Scientist: The target is KhpA, an RNA-binding protein from Clostridia: MKELLKTVVKPLLHHPEELQIEESREGKKIKLEVKVDPDDMGRIIGKGGKRANAIRSVMKAKGTIDGVRIIVDIVE

The starting design is an 85-residue minibinder: SLREKADILLIKEAKAFEALMKIPEDSPQAIKEFGELMDHLYVMVDLKNDINNGDYIGAAKKVKQGTKMIKKIRKGLAKAIPEHQ

Modelled complex:
């Protein structure tokens, strides 16, 4: 899960080296907490949160394939 | 239904991102296909908004557009993945 999320997110960043993803599992729920450089925060969220919602949609579809529930939380 | 078709297209999107992981991420092809996958993803978001707003004509157009886009992206990814089979 973490590696797919990196693939989706990393090319969007001016500072990909500052990308941090924390993965935690609670049964069939996988939580991914994404931290980026503050300069990249607007870029990953996008206008009206559209990019963040798009990223969540891709991860939700992957969770459906794998039989797990994926939660993506963009922190900071 | 249009909602089911939208979900199928998003599943294909996720699988296409997985295929992208098999290509060197700094290659021109990986950069190109990433951009096309992001464009497709925005179409899928707009498609879901059309359905939620009851704009089924707009939604149907975006299903057709998204189907075309993902087919082209998958073809481009297939050409870029090194094959030994």

How does it sit on the target?

Colleague: It has no reliably predicted placement. All the structures and outcomes we discuss are computed rather than measured.

Scientist: Do E18->Y in the binder's first helix and F34->L in its second push affinity up or down?

Colleague: Down, by prediction. An acid becomes aromatic and a ring becomes aliphatic, but neither design docks convincingly, so contacts can't explain it. The start remains our working design.

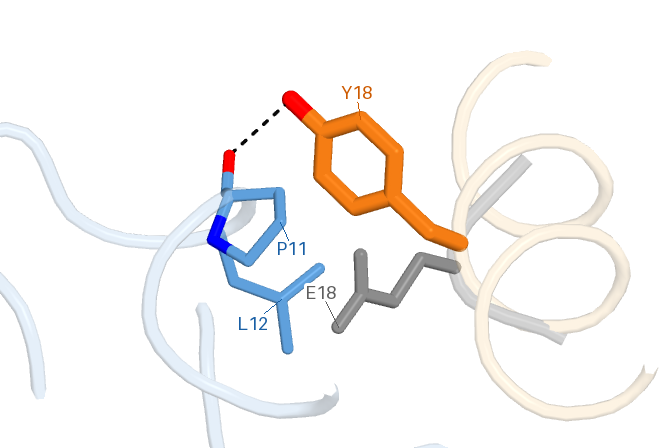
E18->Y near target P11 and L12, with the old binder overlaid on the new pose (old side chain gray, new orange, target blue). Each close-up shows one of several predicted models, with close polar atoms joined by dashes; only those that persist from model to model count as bonds in the text.

Scientist: Is binding impaired by M21->L in the first helix and Y42->W in the second?

Colleague: Yes, it's predicted to be impaired. Leucine is less flexible than methionine and tryptophan bulkier than tyrosine, but there's still no dependable pose to interpret.

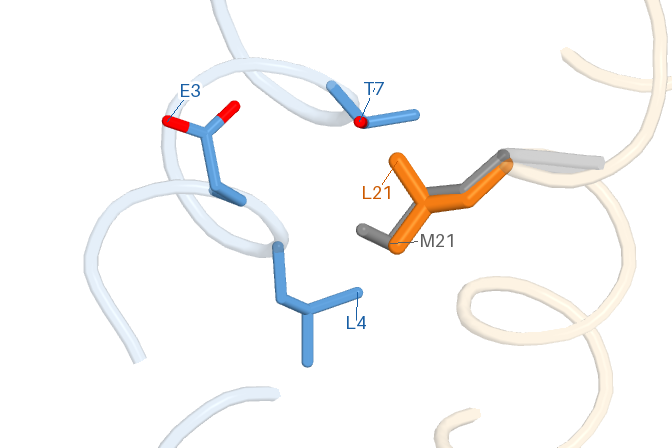
M21->L beside target E3, L4 and T7.

Scientist: Would swapping to the variant with K15->R and F34->H improve our hit?

Colleague: Yes, a large predicted improvement, and it becomes the working design. A clear pose emerges, with first-helix R15 against target I65. Binder H34 touches target V8, P11 and L12 and hydrogen-bonds to the backbone of V8, which phenylalanine's ring cannot do. Either change could be responsible.

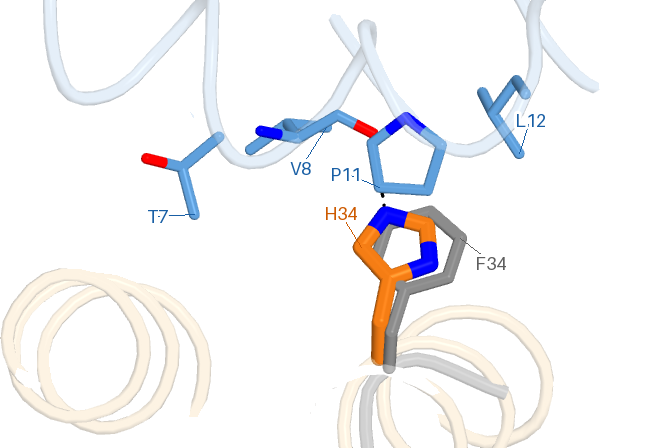
F34->H with target T7, V8, P11 and L12.

Scientist: Would you expect I8->T and E13->D, both in the first helix, to destabilise the complex?

Colleague: No, it's likely stabilised, and both carry forward. Binder position 8 has no lasting contact either way, and 13 still just grazes target V58. Binder V45 newly meets target N53, so the benefit may be indirect.

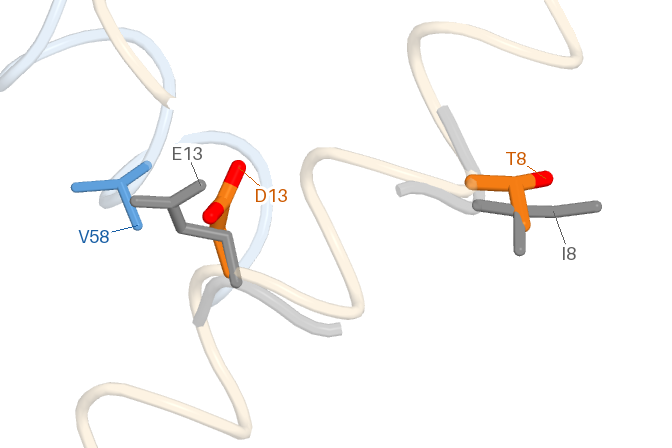
E13->D and I8->T, with target V58.

Scientist: How do F17->L in the first helix and M38->F in the second change affinity?

Colleague: They lower predicted affinity. Binder F17 rests on target V8 and V58; leucine adds L4 and T7. Binder M38 meets target L12; phenylalanine adds V8, R51, A54 and I55. Binder I11 also gains target A61 and T64. Broader contact doesn't explain the decline, though the original shapes may fit better.

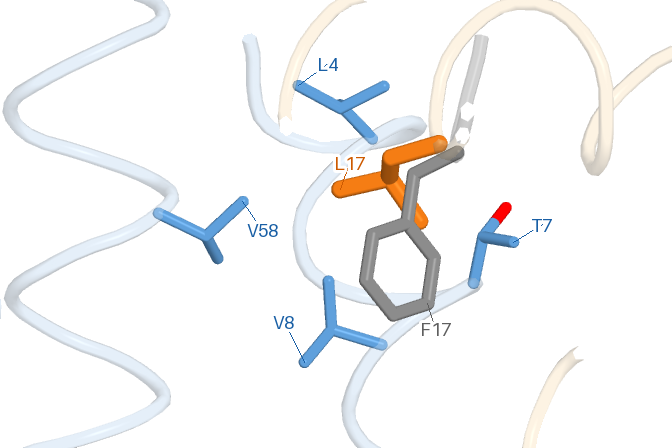
F17->L among target L4, T7, V8 and V58.

Scientist: I'd welcome your opinion on whether R15->K with Y42->D pushes affinity up or down.

Colleague: Neither direction, the predictions suggest, so the working design stays. Lysine still reaches target I65. Binder Y42 lies against target K50, R51 and A54, hydrogen-bonding to R51, whereas aspartate keeps only K50. Its negative charge near those basic residues may compensate, as may binder M38 newly touching target R51.

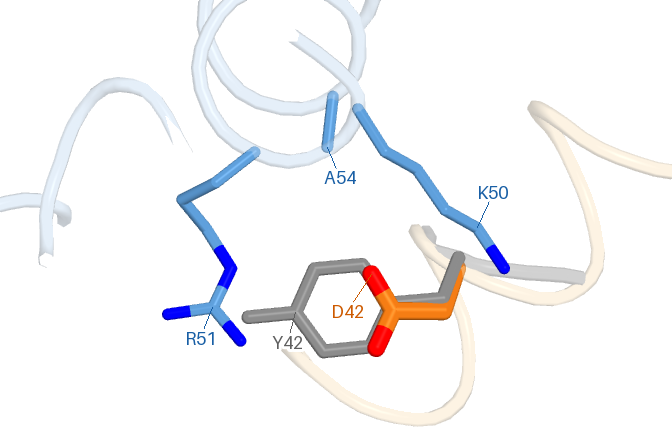
Y42->D beside target K50, R51 and A54.

Scientist: Is binding impaired by R15->K with M44->A?

Colleague: Yes, modelled binding weakens. Position 15 keeps target I65, and second-helix position 44 has no persistent contact before or after, but binder V45 loses target N53. Since the previous variant tolerates lysine, methionine may be supporting the helix's placement.

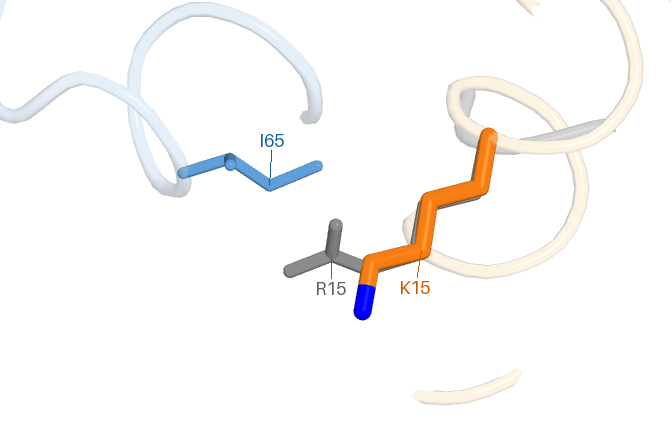
R15->K beside target I65.

Scientist: Would taking M21->Q and G35->D improve on the working design?

Colleague: No, it's predicted to be a lateral move. Binder M21 lies along target E3, L4 and T7. Glutamine stays against T7 and hydrogen-bonds to it and to the backbone of E3, perhaps trading hydrophobic contact evenly for polar bonds. Second-helix position 35 remains unengaged.

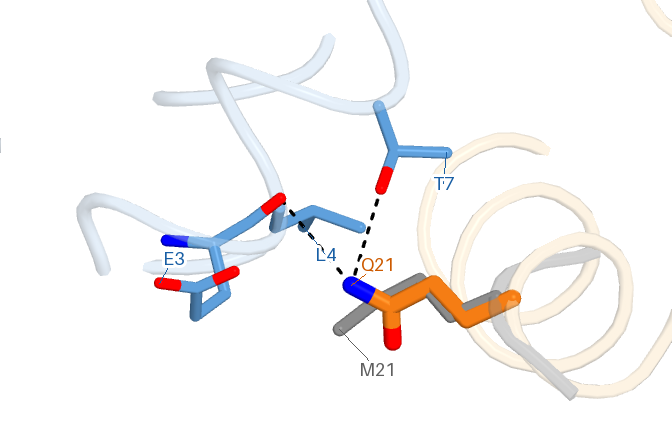
M21->Q with target E3, L4 and T7.

Scientist: Would you expect L41->Y and D46->Q, in the second helix, to destabilise the complex?

Colleague: Yes, the expected destabilisation is severe. Binder L41 sits on target A54 and V58, and binder D46 forms a salt bridge with target K50. The variant has no trustworthy placement; crowding by the ring, loss of the charge, or both could be why.

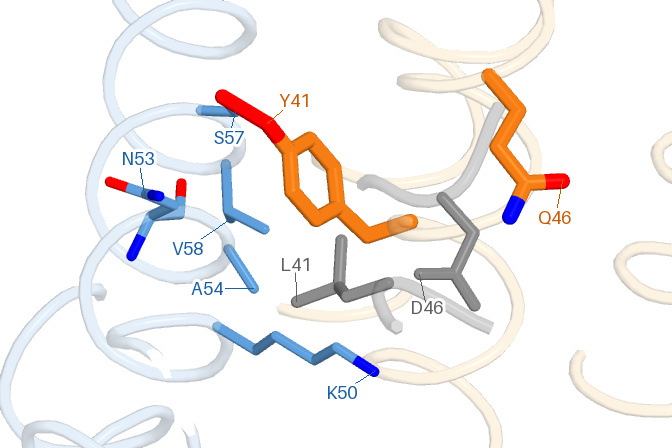
L41->Y and D46->Q with target K50, N53, A54, S57 and V58.

Scientist: How do D13->I and L41->F change affinity?

Colleague: Predicted affinity falls sharply. Position 13 still only brushes target V58. Phenylalanine keeps target A54 and V58 and adds L12, R51 and I55, but binder F17, H34 and Y42 lose target V58, L12 and K50, respectively. The ring may be displacing its neighbours.

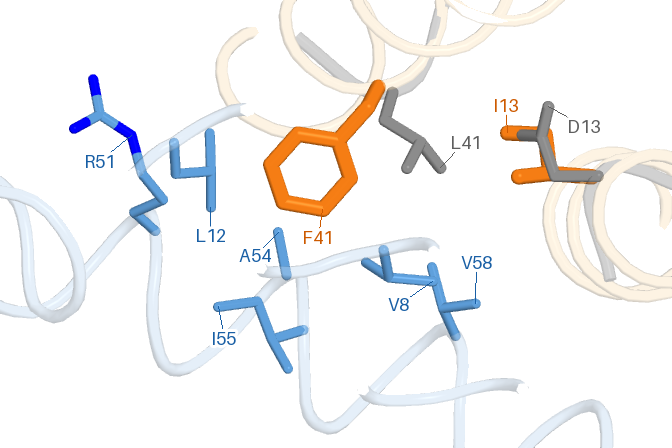
L41->F and D13->I with target L12, R51, A54, I55 and V58, the old binder overlaid on the new pose.

Scientist: Do E25->L and L41->K push affinity up or down?

Colleague: Far down, by prediction, and the pose becomes uncertain. The binder's loop residue E25 forms a salt bridge with target K10, which leucine cannot. Lysine at 41 also brings charge to the nonpolar patch at target A54 and V58. Both could hurt.

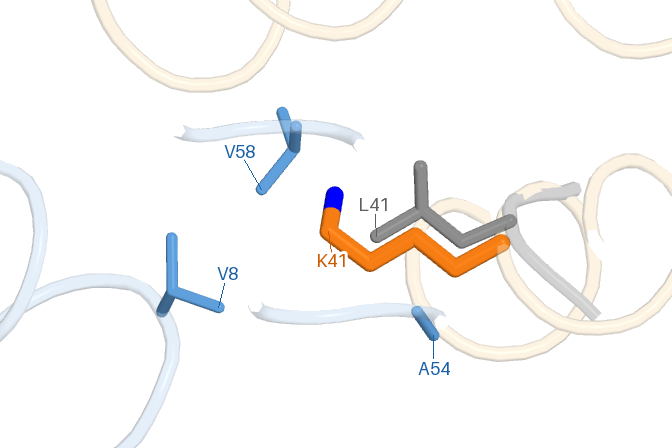
L41->K overlaid on the earlier pose, near target V8, A54 and V58.

Scientist: Is binding impaired by L10->A with L41->R?

Colleague: Yes, heavily in the prediction, leaving no settled pose. First-helix L10 touches target S57, which alanine may not reach, while arginine's long, charged side chain probably suits target A54 and V58 poorly.

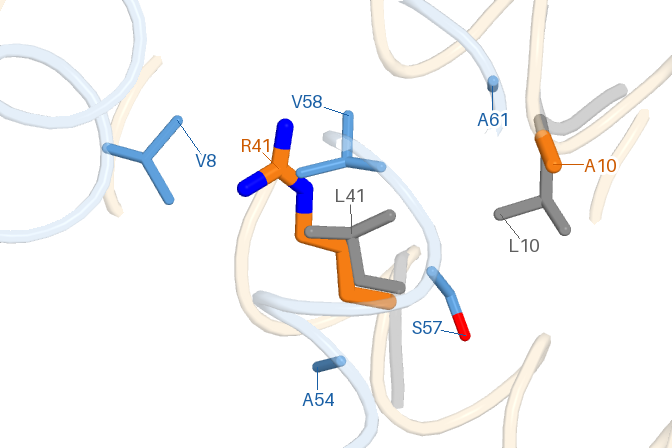
L41->R and L10->A overlaid on the earlier pose, with target V8, A54, S57, V58 and A61.

Scientist: Would swapping to E33->L in the second helix and P82->R in the third improve our hit?

Colleague: Yes, a predicted improvement, and both join the working design. Neither position steadily touches the target before or after, and binder L20 loses target T7, so contacts don't explain it. Replacing proline might steady the third helix, but that change isn't isolated.

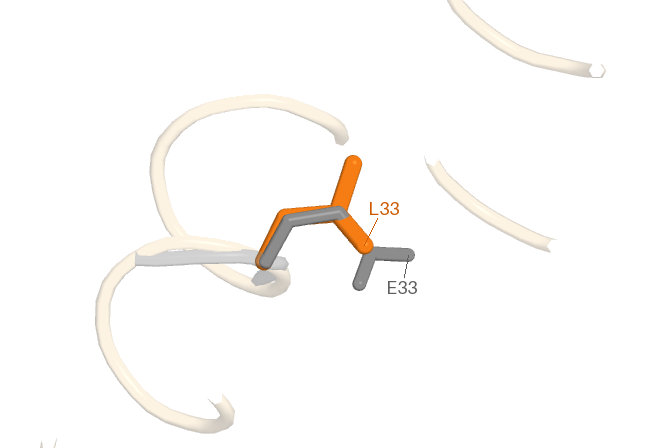
E33->L, with no target residue near enough to draw.

Scientist: Would you expect F17->W and L41->Y to destabilise the complex?

Colleague: Yes, a large loss is expected. Tryptophan retains target V8 and V58. Tyrosine leaves V58 and lies against target N53, A54 and S57, hydrogen-bonding to the backbones of N53 and A54. Binder L20 regains target T7, but binder L10 loses target S57, and binder Y42 loses its packing against target R51 and A54. The added bulk may spoil the fit.

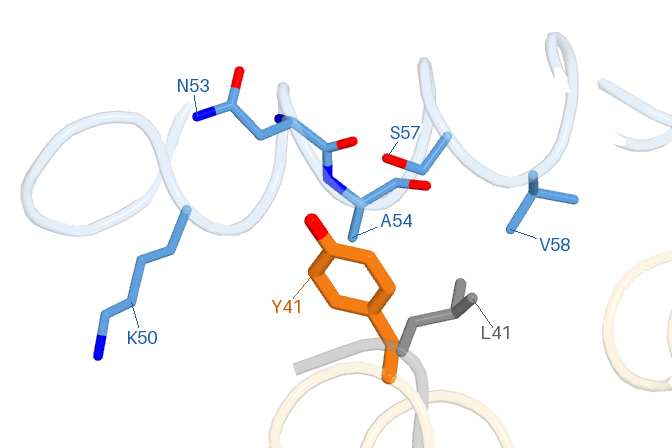
L41->Y among target K50, N53, A54, S57 and V58.

Scientist: How does R15->K with D39->E change affinity?

Colleague: Computed affinity is about unchanged, so neither is kept. Both preserve charge: lysine meets target I65 as arginine does, and neither acid at second-helix position 39 holds a target contact.

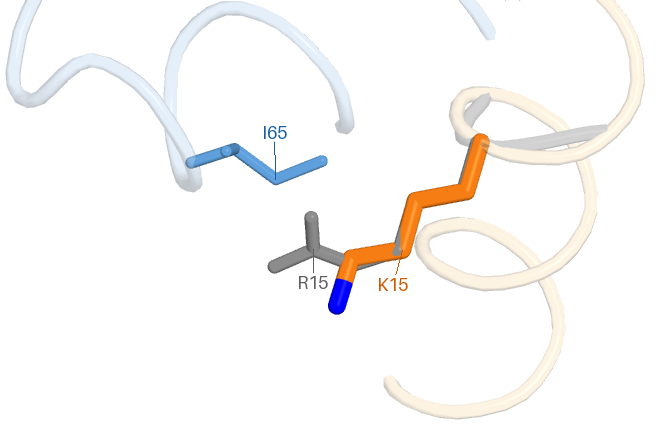
R15->K next to target I65.

Scientist: Which way do F17->N and M38->L push affinity?

Colleague: Steeply down, the predictions say, with no credible pose. Small, polar asparagine is probably a poor replacement for phenylalanine over target V8 and V58, and leucine may not match methionine's reach to target L12.

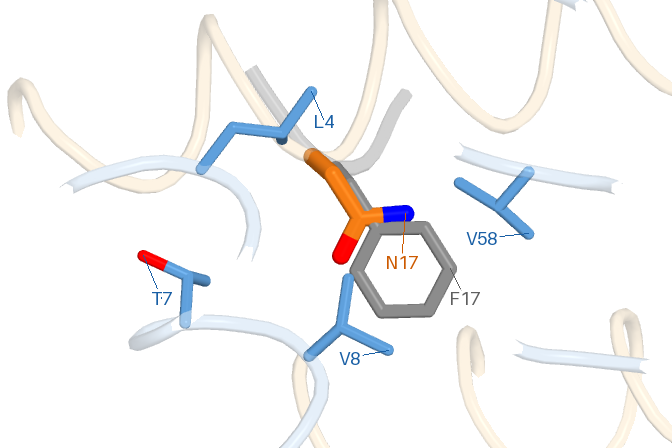
F17->N among target L4, T7, V8 and V58.

Scientist: Is binding impaired by I11->K with G35->D?

Colleague: No, it's predicted to be preserved, and the working design stands. First-helix I11 touches target I65; lysine keeps that and adds T64, plausibly through its hydrocarbon stem. Binder A14 loses target A61, and position 35 again has no steady partner.

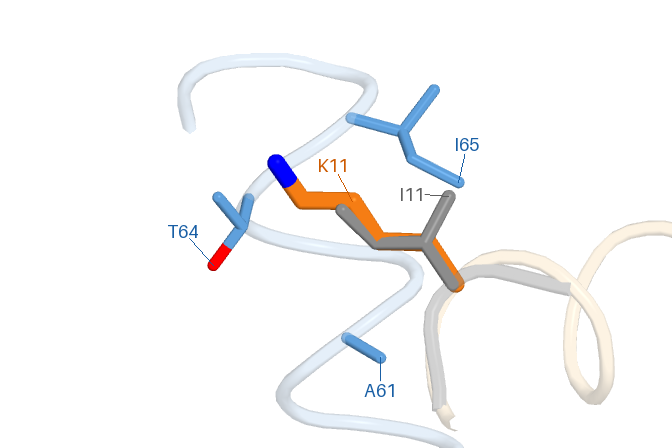
I11->K beside target A61, T64 and I65.

Scientist: Would moving to E18->W and L41->A improve our hit?

Colleague: No, it's a predicted setback. Tryptophan keeps glutamate's contacts with target L4 and K62 but forfeits the salt bridge to K62. Alanine scarcely reaches target A54 and V58, which leucine covers. Either loss may outweigh binder H34 gaining contact with target V8.

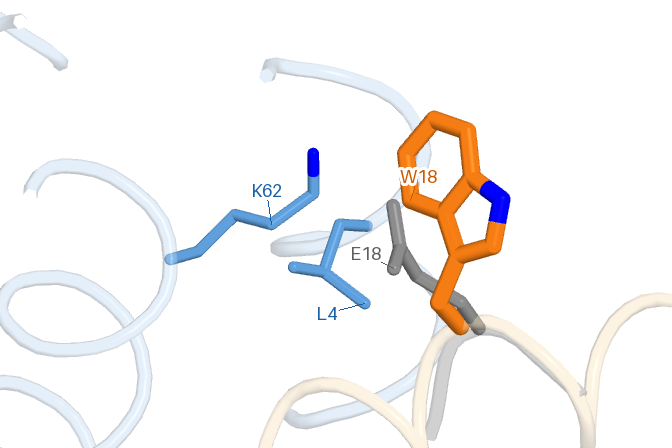
E18->W with target L4 and K62.

Scientist: Which design comes out best overall?

Colleague: The one carrying I8->T, E13->D, K15->R, E33->L, F34->H and P82->R. It has a confidently modelled interface and is predicted to bind far better than the start: SLREKADTLLIKDARAFEALMKIPEDSPQAIKLHGELMDHLYVMVDLKNDINNGDYIGAAKKVKQGTKMIKKIRKGLAKAIREHQ

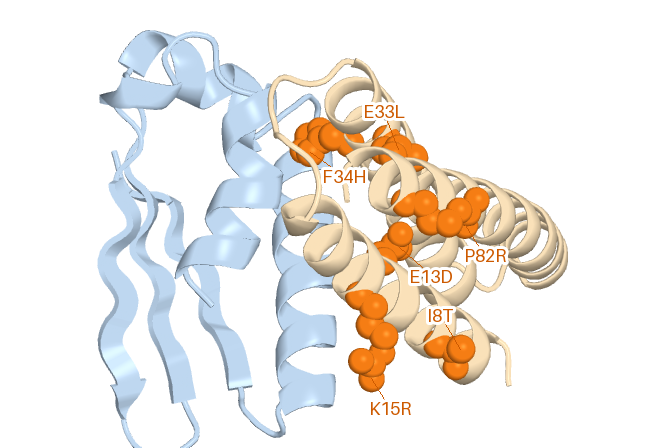
The final complex, target pale blue and binder pale orange, with side chains that differ from the start as orange spheres.

Scientist: So what does this target want from a binder?

Colleague: The predictions favor a closely fitted hydrophobic centre: binder F17 on target V8 and V58, binder M38 on target L12, and binder L41 on target A54 and V58. Every variant replacing L41 fares worse, whether with an aromatic, charged or small residue, as does every one replacing F17 or M38. Each carries a second change, though, so these preferences are inferred.

Around that centre, they favor histidine at binder 34, bonded to the backbone of target V8, and acids at binder 18, 25 and 46, paired with target K62, K10 and K50. The edges look more forgiving: long basic side chains at binder 11 or 15 can rest on target I65, position 21 accepts glutamine, and 42 accepts aspartate. The things to avoid appear to be bulk or charge at 41, reshaping the hydrophobic centre merely to add contacts, and giving up the salt bridges.